The target was a glutaredoxin domain-containing protein from an Elusimicrobiota bacterium: MVKKVKVYALSTCGWCRKTTEWLKKNNIRAEVIYTDRIEDPAEKEKLSAEARAKAGRLTFPTVVICDASDECVITGYDPAEMERKLLK

The starting nanobody, numbered sequentially along its chain, was: QVQLVESGGGSVQAGGSLRLSCAASGKTYNLHVMGWFRQAPGKEREGVAALDLYDLRPYYADSVKGRFTVSLDNAKNTVYLQMNSLKPEDTALYYCAANKYIGTEPLRPEEYDYWGQGTQVTVSA

In silico complex, binder last:
Amino acid sequence: MVKKVKVYALSTCGWCRKTTEWLKKNNIRAEVIYTDRIEDPAEKEKLSAEARAKAGRLTFPTVVICDASDECVITGYDPAEMERKLLK
Amino acid sequence: QVQLVESGGGSVQAGGSLRLSCAASGKTYNLHVMGWFRQAPGKEREGVAALDLYDLRPYYADSVKGRFTVSLDNAKNTVYLQMNSLKPEDTALYYCAANKYIGTEPLRPEEYDYWGQGTQVTVSA
């Protein structure tokens, strides 16, 4: 079962860069949404609201990991939690 | 949601140069990698070059290293393939492709979500 990984990020955020580099190093296929690069205001608000709903507040990075039965949300750069959820 | 349009193909003599362009439009904000692929008659589509759009790291097939250069336009929605020292073996239909994921293998066509229609490059002896 392939887990789906989505990251809500800011393109200028140091912790976001550490998170995406960790995912790249570990060959984790992930969609990264840089909300600060979205020009359409309605799309930006939609995706920012998604991130807020997942994390309980608007915070970056917000990593959402979904498999068939579960969804896990990791806020901030947390390689230990990412390892537990993605590299078992 | 993302459209890719290639241009710049054509015919050239061996040793010549061509520059291919790929313009991306639509919801381009989450594209992470753009790549160039080619397919000659009777062969499988193969990766030629790719560019990570955020760290600007290029990737090249061994057969084109030193001859081809991939680059990004200042507008960041257009990727180029500069092809120098062209050989008849480079003759193929060239495709632009784009991928919205990190953690992928940039020269593998299976990793790409969006594809252009292709532009023909013909290199005569």
């Amino acid at each position: 079962m392939v887990k789906k990984v989505k990251v809500y990020a800011l393109s200028t955020c140091g912790w976001c860069r550490k998170t995406t580099e960790w995912l790249k190093k570990n060959n984790i296929r992930a969609e990264v949404i840089y909300t600060d690069r979205i020009e359409d205001p309605a799309e930006k608000e939609k995706l920012s609201a998604e991130a807020r709903a997942k994390a309980g507040r608007l915070t970056f990075p917000t990593v959402v990991i979904c498999d068939a039965s579960d969804e896990c949300v990791i806020t901030g750069y947390d390689p230990a939690e990412m390892e537990r959820k993605l590299l078992k | 949601q993302v459209q890719l349009v290639e241009s710049g193909g054509g015919s050239v003599q061996a040793g010549g140069s061509l520059r291919l362009s790929c313009a991306a439009s639509g919801k381009t904000y989450n594209l992470h990698v753009m790549g160039w692929f080619r397919q000659a008659p009777g062969k499988e589509r193969e990766g030629v070059a790719a560019l990570d759009l955020y760290d600007l790291r290029p990737y090249y097939a061994d057969s084109v290293k030193g001859r081809f250069t991939v680059s990004l336009d200042n507008a960041k929605n257009t990727v180029y393939l500069q092809m120098n020292s062209l050989k008849p073996e480079d003759t193929a239909l060239y495709y632009c492709a784009a991928n919205k994921y990190i953690g992928t293998e940039p020269l593998r066509p299976e990793e790409y979500d969006y594809w252009g229609q292709g532009t023909q490059v013909t290199v005569s002896a």

All structures and binding effects here were computed rather than measured, and may be mistaken.

L107F was likely a setback. Neither leucine nor phenylalanine at this position in the binder's CDR3 held a steady contact with the target. Nearby, binder Thr104 came off target Arg29 while binder Glu111 gained a backbone hydrogen bond to it, and binder Lys27 drew near the like-charged target Lys46. Any cost was presumably indirect.

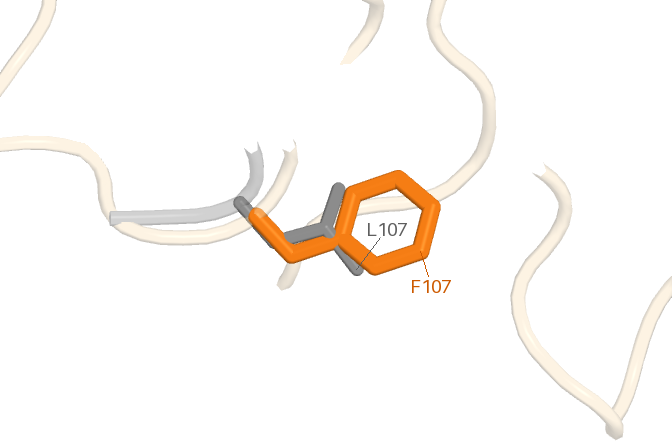
L107F, with the old side chain gray and the new one orange; target residues, otherwise blue, were too distant to draw. These views use one predicted model apiece and draw its polar contacts as dashes; the text follows the consensus of the predictions, so the two can differ.

The predicted effect of Y54L was unfavorable for binding. In the starting design, this CDR2 tyrosine lay against target Tyr34 and Arg37, whereas leucine reached only Tyr34. An aromatic ring offers a broad face to both kinds of side chain, and the shorter leucine probably could not cover the same surface.

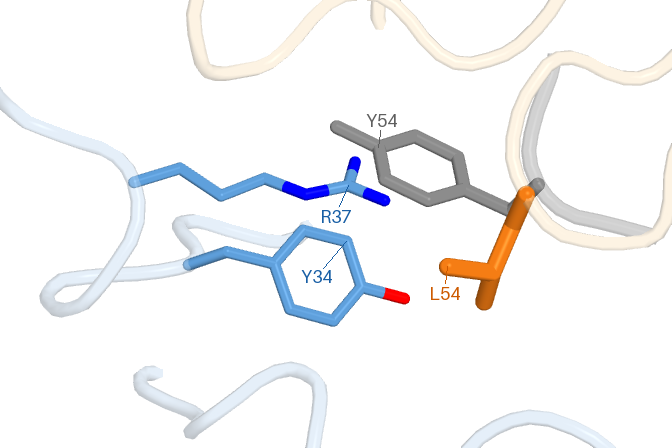
Y54L beside target Tyr34 and Arg37.

With D52E, Y54H, D55I and I102F, the nanobody was expected to bind far less readily. Binder Asp52 and Asp55 had formed salt bridges with target Lys24, and binder Ile102 had nestled among target Thr20, Leu23, Lys24, Ala30 and Val32. The variant could not be placed reliably on the target, and no single mutation could be blamed.

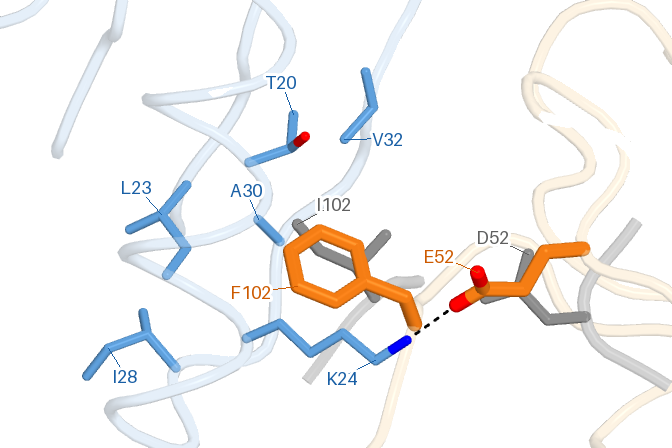
I102F and D52E with target Thr20, Leu23, Lys24, Ala30 and Val32.

When it came to D52R, Y54H, K100R and Y101D, modelled binding got much worse. No trustworthy complex emerged, although the old contacts suggested a charge problem. Arginine replaced an acidic partner of target Lys24, and aspartate replaced a CDR3 ring that had rested on target Arg29, Ala30 and the acidic Glu31.

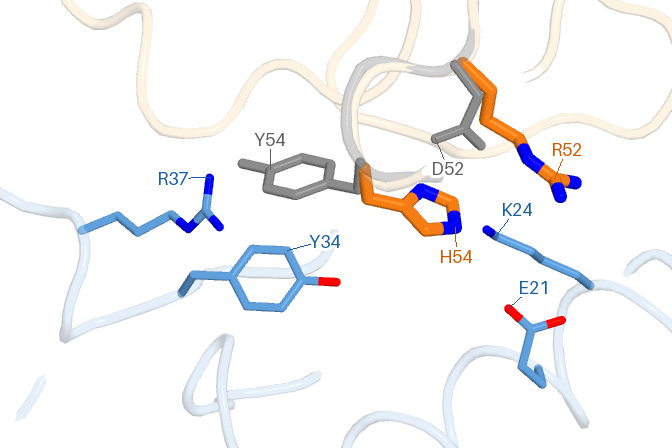
Y54H and D52R laid onto the earlier design's pose, near target Glu21, Lys24, Tyr34 and Arg37.

Y54L with D55S was probably a step backward. Leucine again kept target Tyr34 and let go of Arg37. Serine removed a negative charge from beside target Glu21, but it also gave up the salt bridge to target Lys24 and found no lasting partner. The starting design remained the incumbent.

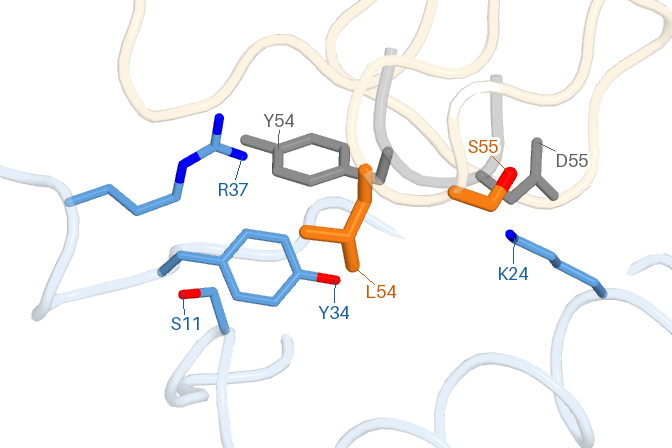
Y54L and D55S with target Ser11, Lys24, Tyr34 and Arg37.

For K100Y with G103L, the computed effect on binding was strongly unfavorable. In CDR3, Lys100 had leaned on target Glu31, and Gly103 had skimmed target Lys24 and the loop from Asn27 to Arg29. Added bulk so close to the surface may have been hard to accommodate, but there was no dependable structure in which to check.

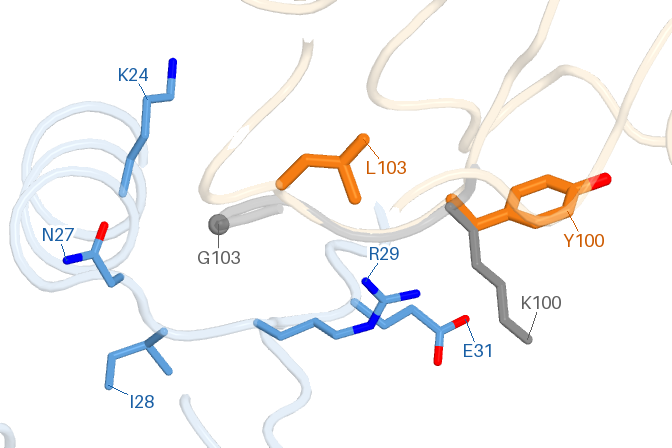
K100Y and G103L near target Lys24, Asn27, Ile28, Arg29 and Glu31.

Carrying Y29F, N30R, L56G and T104V, the nanobody was predicted to bind more readily, and this variant became the incumbent. In CDR1, Arg30 turned a hydrogen bond with target Glu31 into a salt bridge. Binder Phe29 stayed against target Ile38, Glu43 and Leu47, losing only the tyrosine's hydrogen bond to Glu43. Binder Val104 met target Arg29 as threonine had, and position 56 had no steady contact before or after. The new charge pair was a plausible source of the gain, though it was never tested alone.

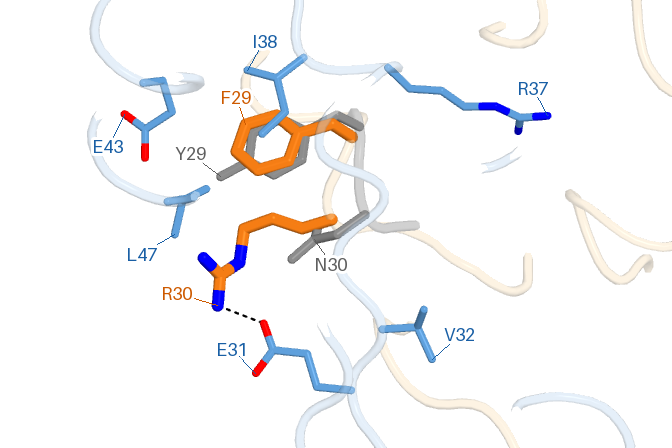
Y29F and N30R with target Glu31, Ile38, Glu43 and Leu47.

As for G103L by itself, predicted binding got much worse. The leucine merely grazed target Arg29, while its neighbors shifted: binder Ile102 lost target Thr20, and binder Val104 moved from target Arg29 to Asn27. This suggested that glycine's small size or backbone freedom let CDR3 settle closely against the target.

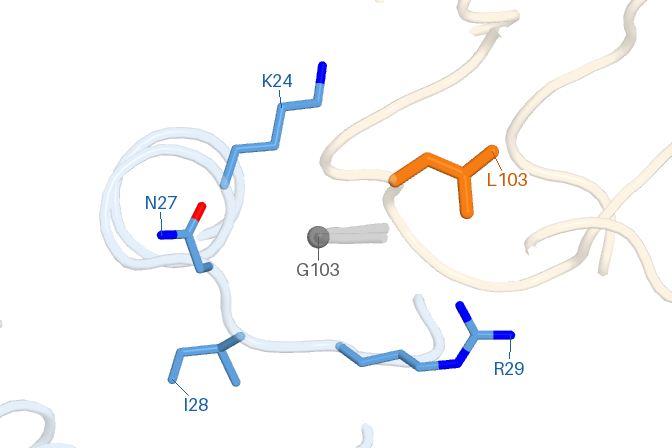
G103L beside target Lys24, Asn27, Ile28 and Arg29.

H32N with L107F was likely an improvement, and both mutations were carried forward. In CDR1, His32 had rested against target Tyr34, whereas Asn32 hydrogen-bonded to the backbone of target Val32. A small amide is well suited to the exposed backbone of a strand. Binder Phe107 still made no steady contact and had fared worse alone, which pointed toward Asn32, although that earlier test was on a different background.

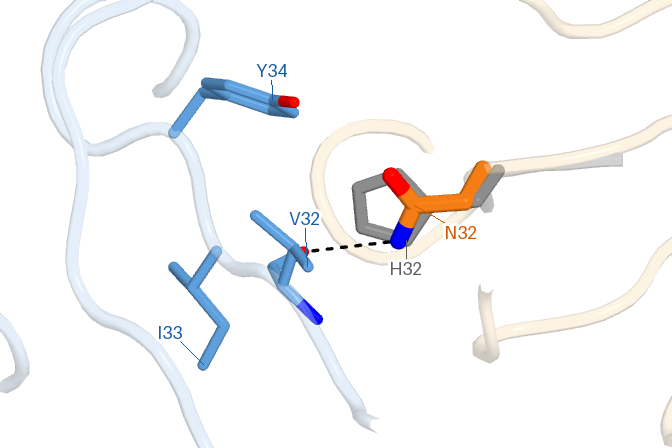
H32N alongside target Val32, Ile33 and Tyr34.

The modelled effect of Y101L with G103T was unfavorable. Binder Leu101 covered the same target stretch as the tyrosine, Arg29 to Glu31, while Thr103 only brushed target Lys24. Other CDR3 contacts appeared, including a salt bridge from Glu105 to target Arg29, without making up the difference. Losing the ring, the glycine or both may have been responsible.

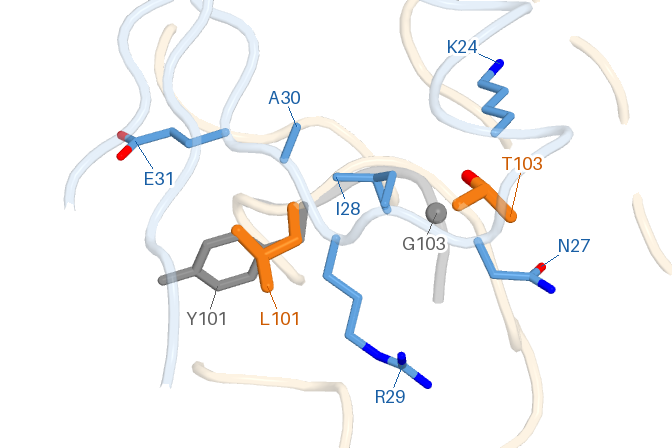
Y101L and G103T with target Lys24 and Asn27 through Glu31.

Given L31V, Y54R, Y101W and I102L, the nanobody was expected to engage the target far less readily. Binder Leu31 had only grazed target Arg37, but the others were well seated: Tyr54 by then on target Ser11 and Tyr34, Tyr101 along target Arg29 to Glu31, and Ile102 between the target's helix and strand. With no credible pose for the variant, the cause stayed unresolved.

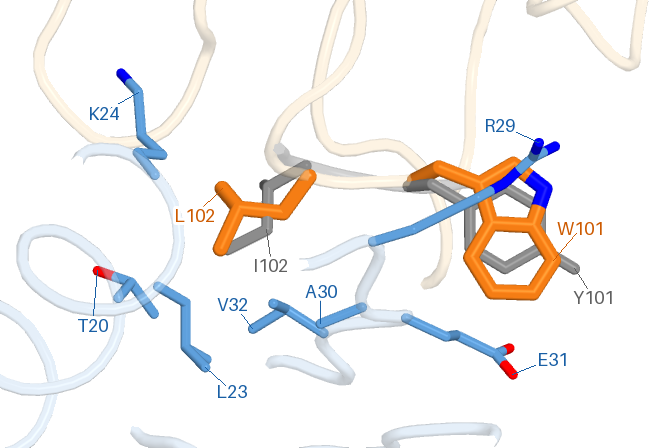
I102L and Y101W with target Thr20, Leu23, Lys24 and Arg29 through Val32.

In the case of E105R, computed binding got worse. Neither side chain at this CDR3 position kept a steady hold on the target, so the contacts did not explain the result. Reversing a charge in the loop that faced target Arg29 might have carried a longer-range electrostatic cost.

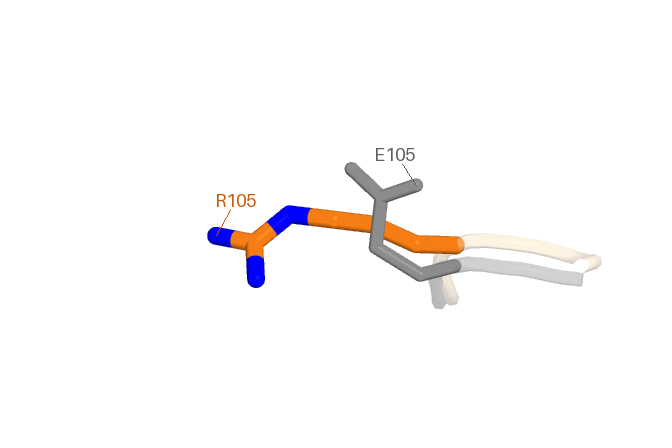
E105R, with no target residue near enough to draw.

N99T was probably a gain, and it joined the incumbent. Binder position 99 lay just ahead of the CDR3 residues that met the target, but neither asparagine nor threonine made a lasting contact itself. The branched threonine may have helped shape the loop, though the contacts offered no explanation.

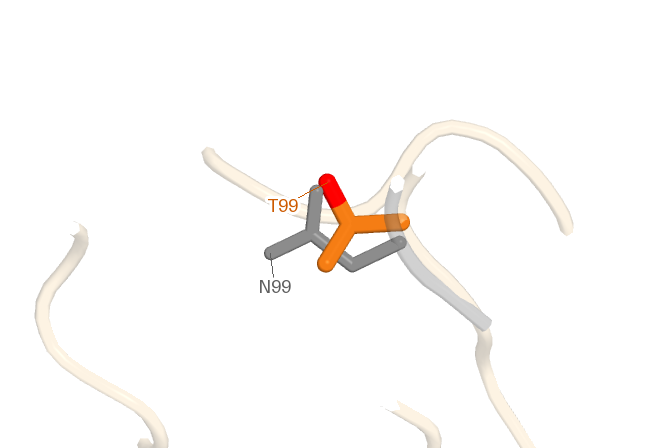
N99T, with no target residue within drawing distance.

For L53S with Y54H, the expected effect on binding was adverse. The incumbent's Tyr54 hydrogen-bonded to the backbone of target Ser11 and lay against Ser11, Arg17 and Tyr34. Histidine retained only Tyr34, consistent with a need for the tyrosine's reach. Binder Ser53 also lost the leucine's faint contact with target Arg37, so the cost may have been shared.

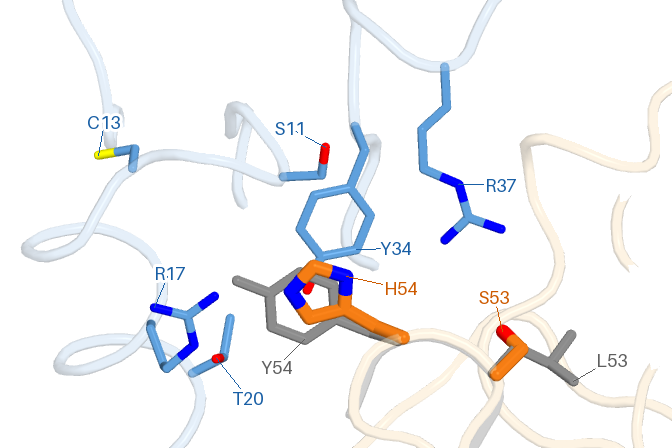
Y54H and L53S with target Ser11, Arg17, Tyr34 and Arg37.

With R30F, Y54F, Y101W and G103H, the nanobody was predicted to bind much less readily. Binder Phe30 forfeited the salt bridge to target Glu31, and Phe54, lacking a hydroxyl, left target Ser11 and Arg17 to lie on Tyr34 and Arg37. Binder Trp101 kept the tyrosine's partners, His103 hydrogen-bonded to target Asn27, and Val104 came off target Arg29. Although binder Lys100 took over the pairing with Glu31, the new contacts apparently did not repay the losses.

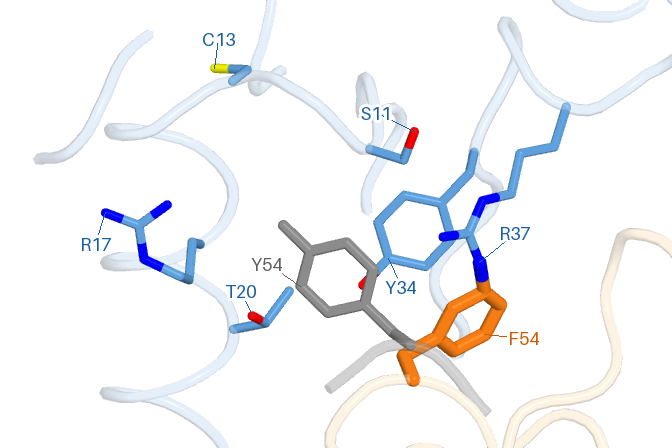
Y54F among target Ser11, Arg17, Tyr34 and Arg37.

When it came to L53I, Y54L, D55N and Y101R, modelled binding fell sharply, and no convincing pose was found. The mutations removed the binder's rings at 54 and 101, neutralized a partner of target Lys24, and put a positive charge where the binder had met target Arg29. Any of these could have contributed.

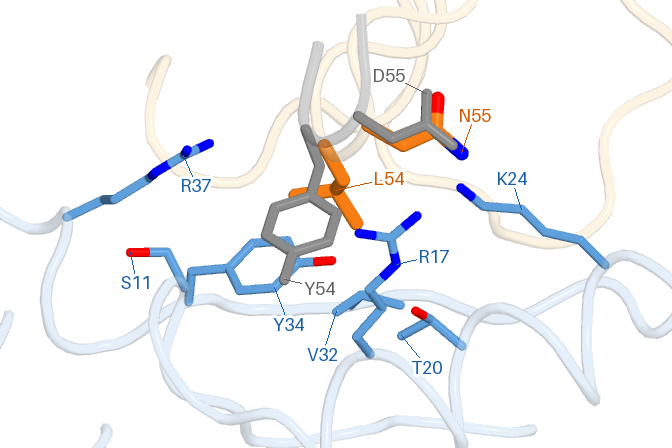
Y54L and D55N laid onto the earlier design's pose, near target Ser11, Arg17, Lys24 and Tyr34.

L53Y with D55Y was likely a setback. Binder Tyr53 found no steady partner, while Tyr55 traded the salt bridge with target Lys24 for packing against target Arg17 and Tyr34. Between them, Tyr54 lost its hold on target Ser11 and picked up Arg37. The added aromatic surface seemed a poor exchange for those polar interactions.

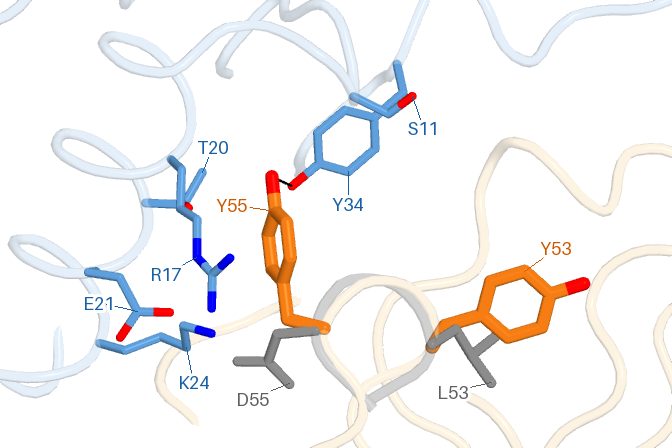
D55Y and L53Y with target Ser11, Arg17, Glu21, Lys24 and Tyr34.

The predicted effect of N32H with I102M was strongly unfavorable. Restoring the binder's histidine removed the hydrogen bond to the backbone of target Val32, and binder Tyr54 again slipped off target Ser11. Binder Met102 kept all the isoleucine's partners, including the main-chain hydrogen bond with target Ala30. The visible changes pointed toward position 32, but a poorer fit by the more flexible methionine could not be excluded.

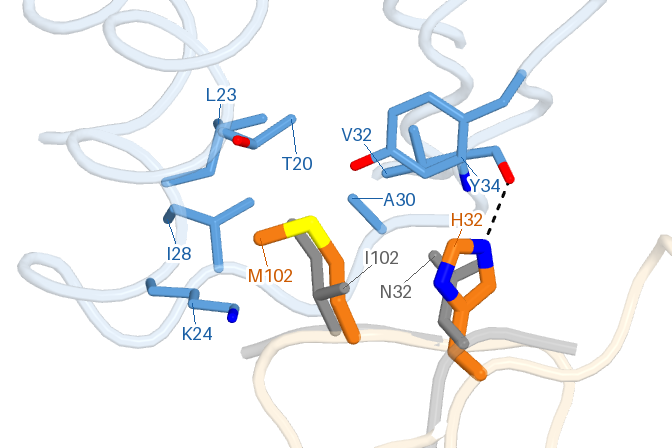
I102M and N32H with target Thr20, Leu23, Lys24, Ala30, Val32 and Tyr34.

The best design overall carried Y29F, N30R, H32N, L56G, N99T, T104V and L107F. It had a confidently modelled interface and was predicted to bind far better than the starting nanobody.

Its sequence was: QVQLVESGGGSVQAGGSLRLSCAASGKTFRLNVMGWFRQAPGKEREGVAALDLYDGRPYYADSVKGRFTVSLDNAKNTVYLQMNSLKPEDTALYYCAATKYIGVEPFRPEEYDYWGQGTQVTVSA

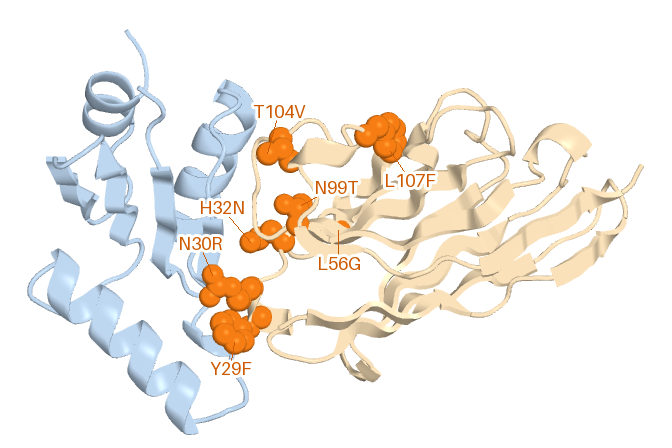
The final complex, with the target pale blue, the binder pale orange and side chains that differ from the start as orange spheres.

Taken together, the predictions favored a binder that followed the target's segment from Arg29 to Tyr34 and reached onto the adjoining helices. In CDR3, this meant an aromatic Tyr101 along that segment, a hydrophobic Ile102 between helix and strand with its backbone bonded to target Ala30, and glycine at 103. Binder Val104 and Glu111 met target Arg29 with packing and opposite charge, and Lys100 rested on target Glu31. Positions 101 and 102 were only ever changed alongside others, so their exact preferences were less certain.

In CDR1, the favored arrangement had a ring at 29 against target Ile38, Glu43 and Leu47, positive charges at 27 and 30 for target Glu43 and Glu31, and a small amide at 32 for the strand backbone. In CDR2, it had aspartates at 52 and 55 around target Lys24, and a tyrosine at 54 spanning target Tyr34, Arg17 and Ser11. Away from the contacts, threonine was preferred to asparagine at binder position 99, and glutamate to arginine at 105. The predictions argued against adding bulk at binder Gly103, replacing Tyr54 or giving up the acidic partners of target Lys24, since every variant that did so fell behind the incumbent, even when it made new contacts.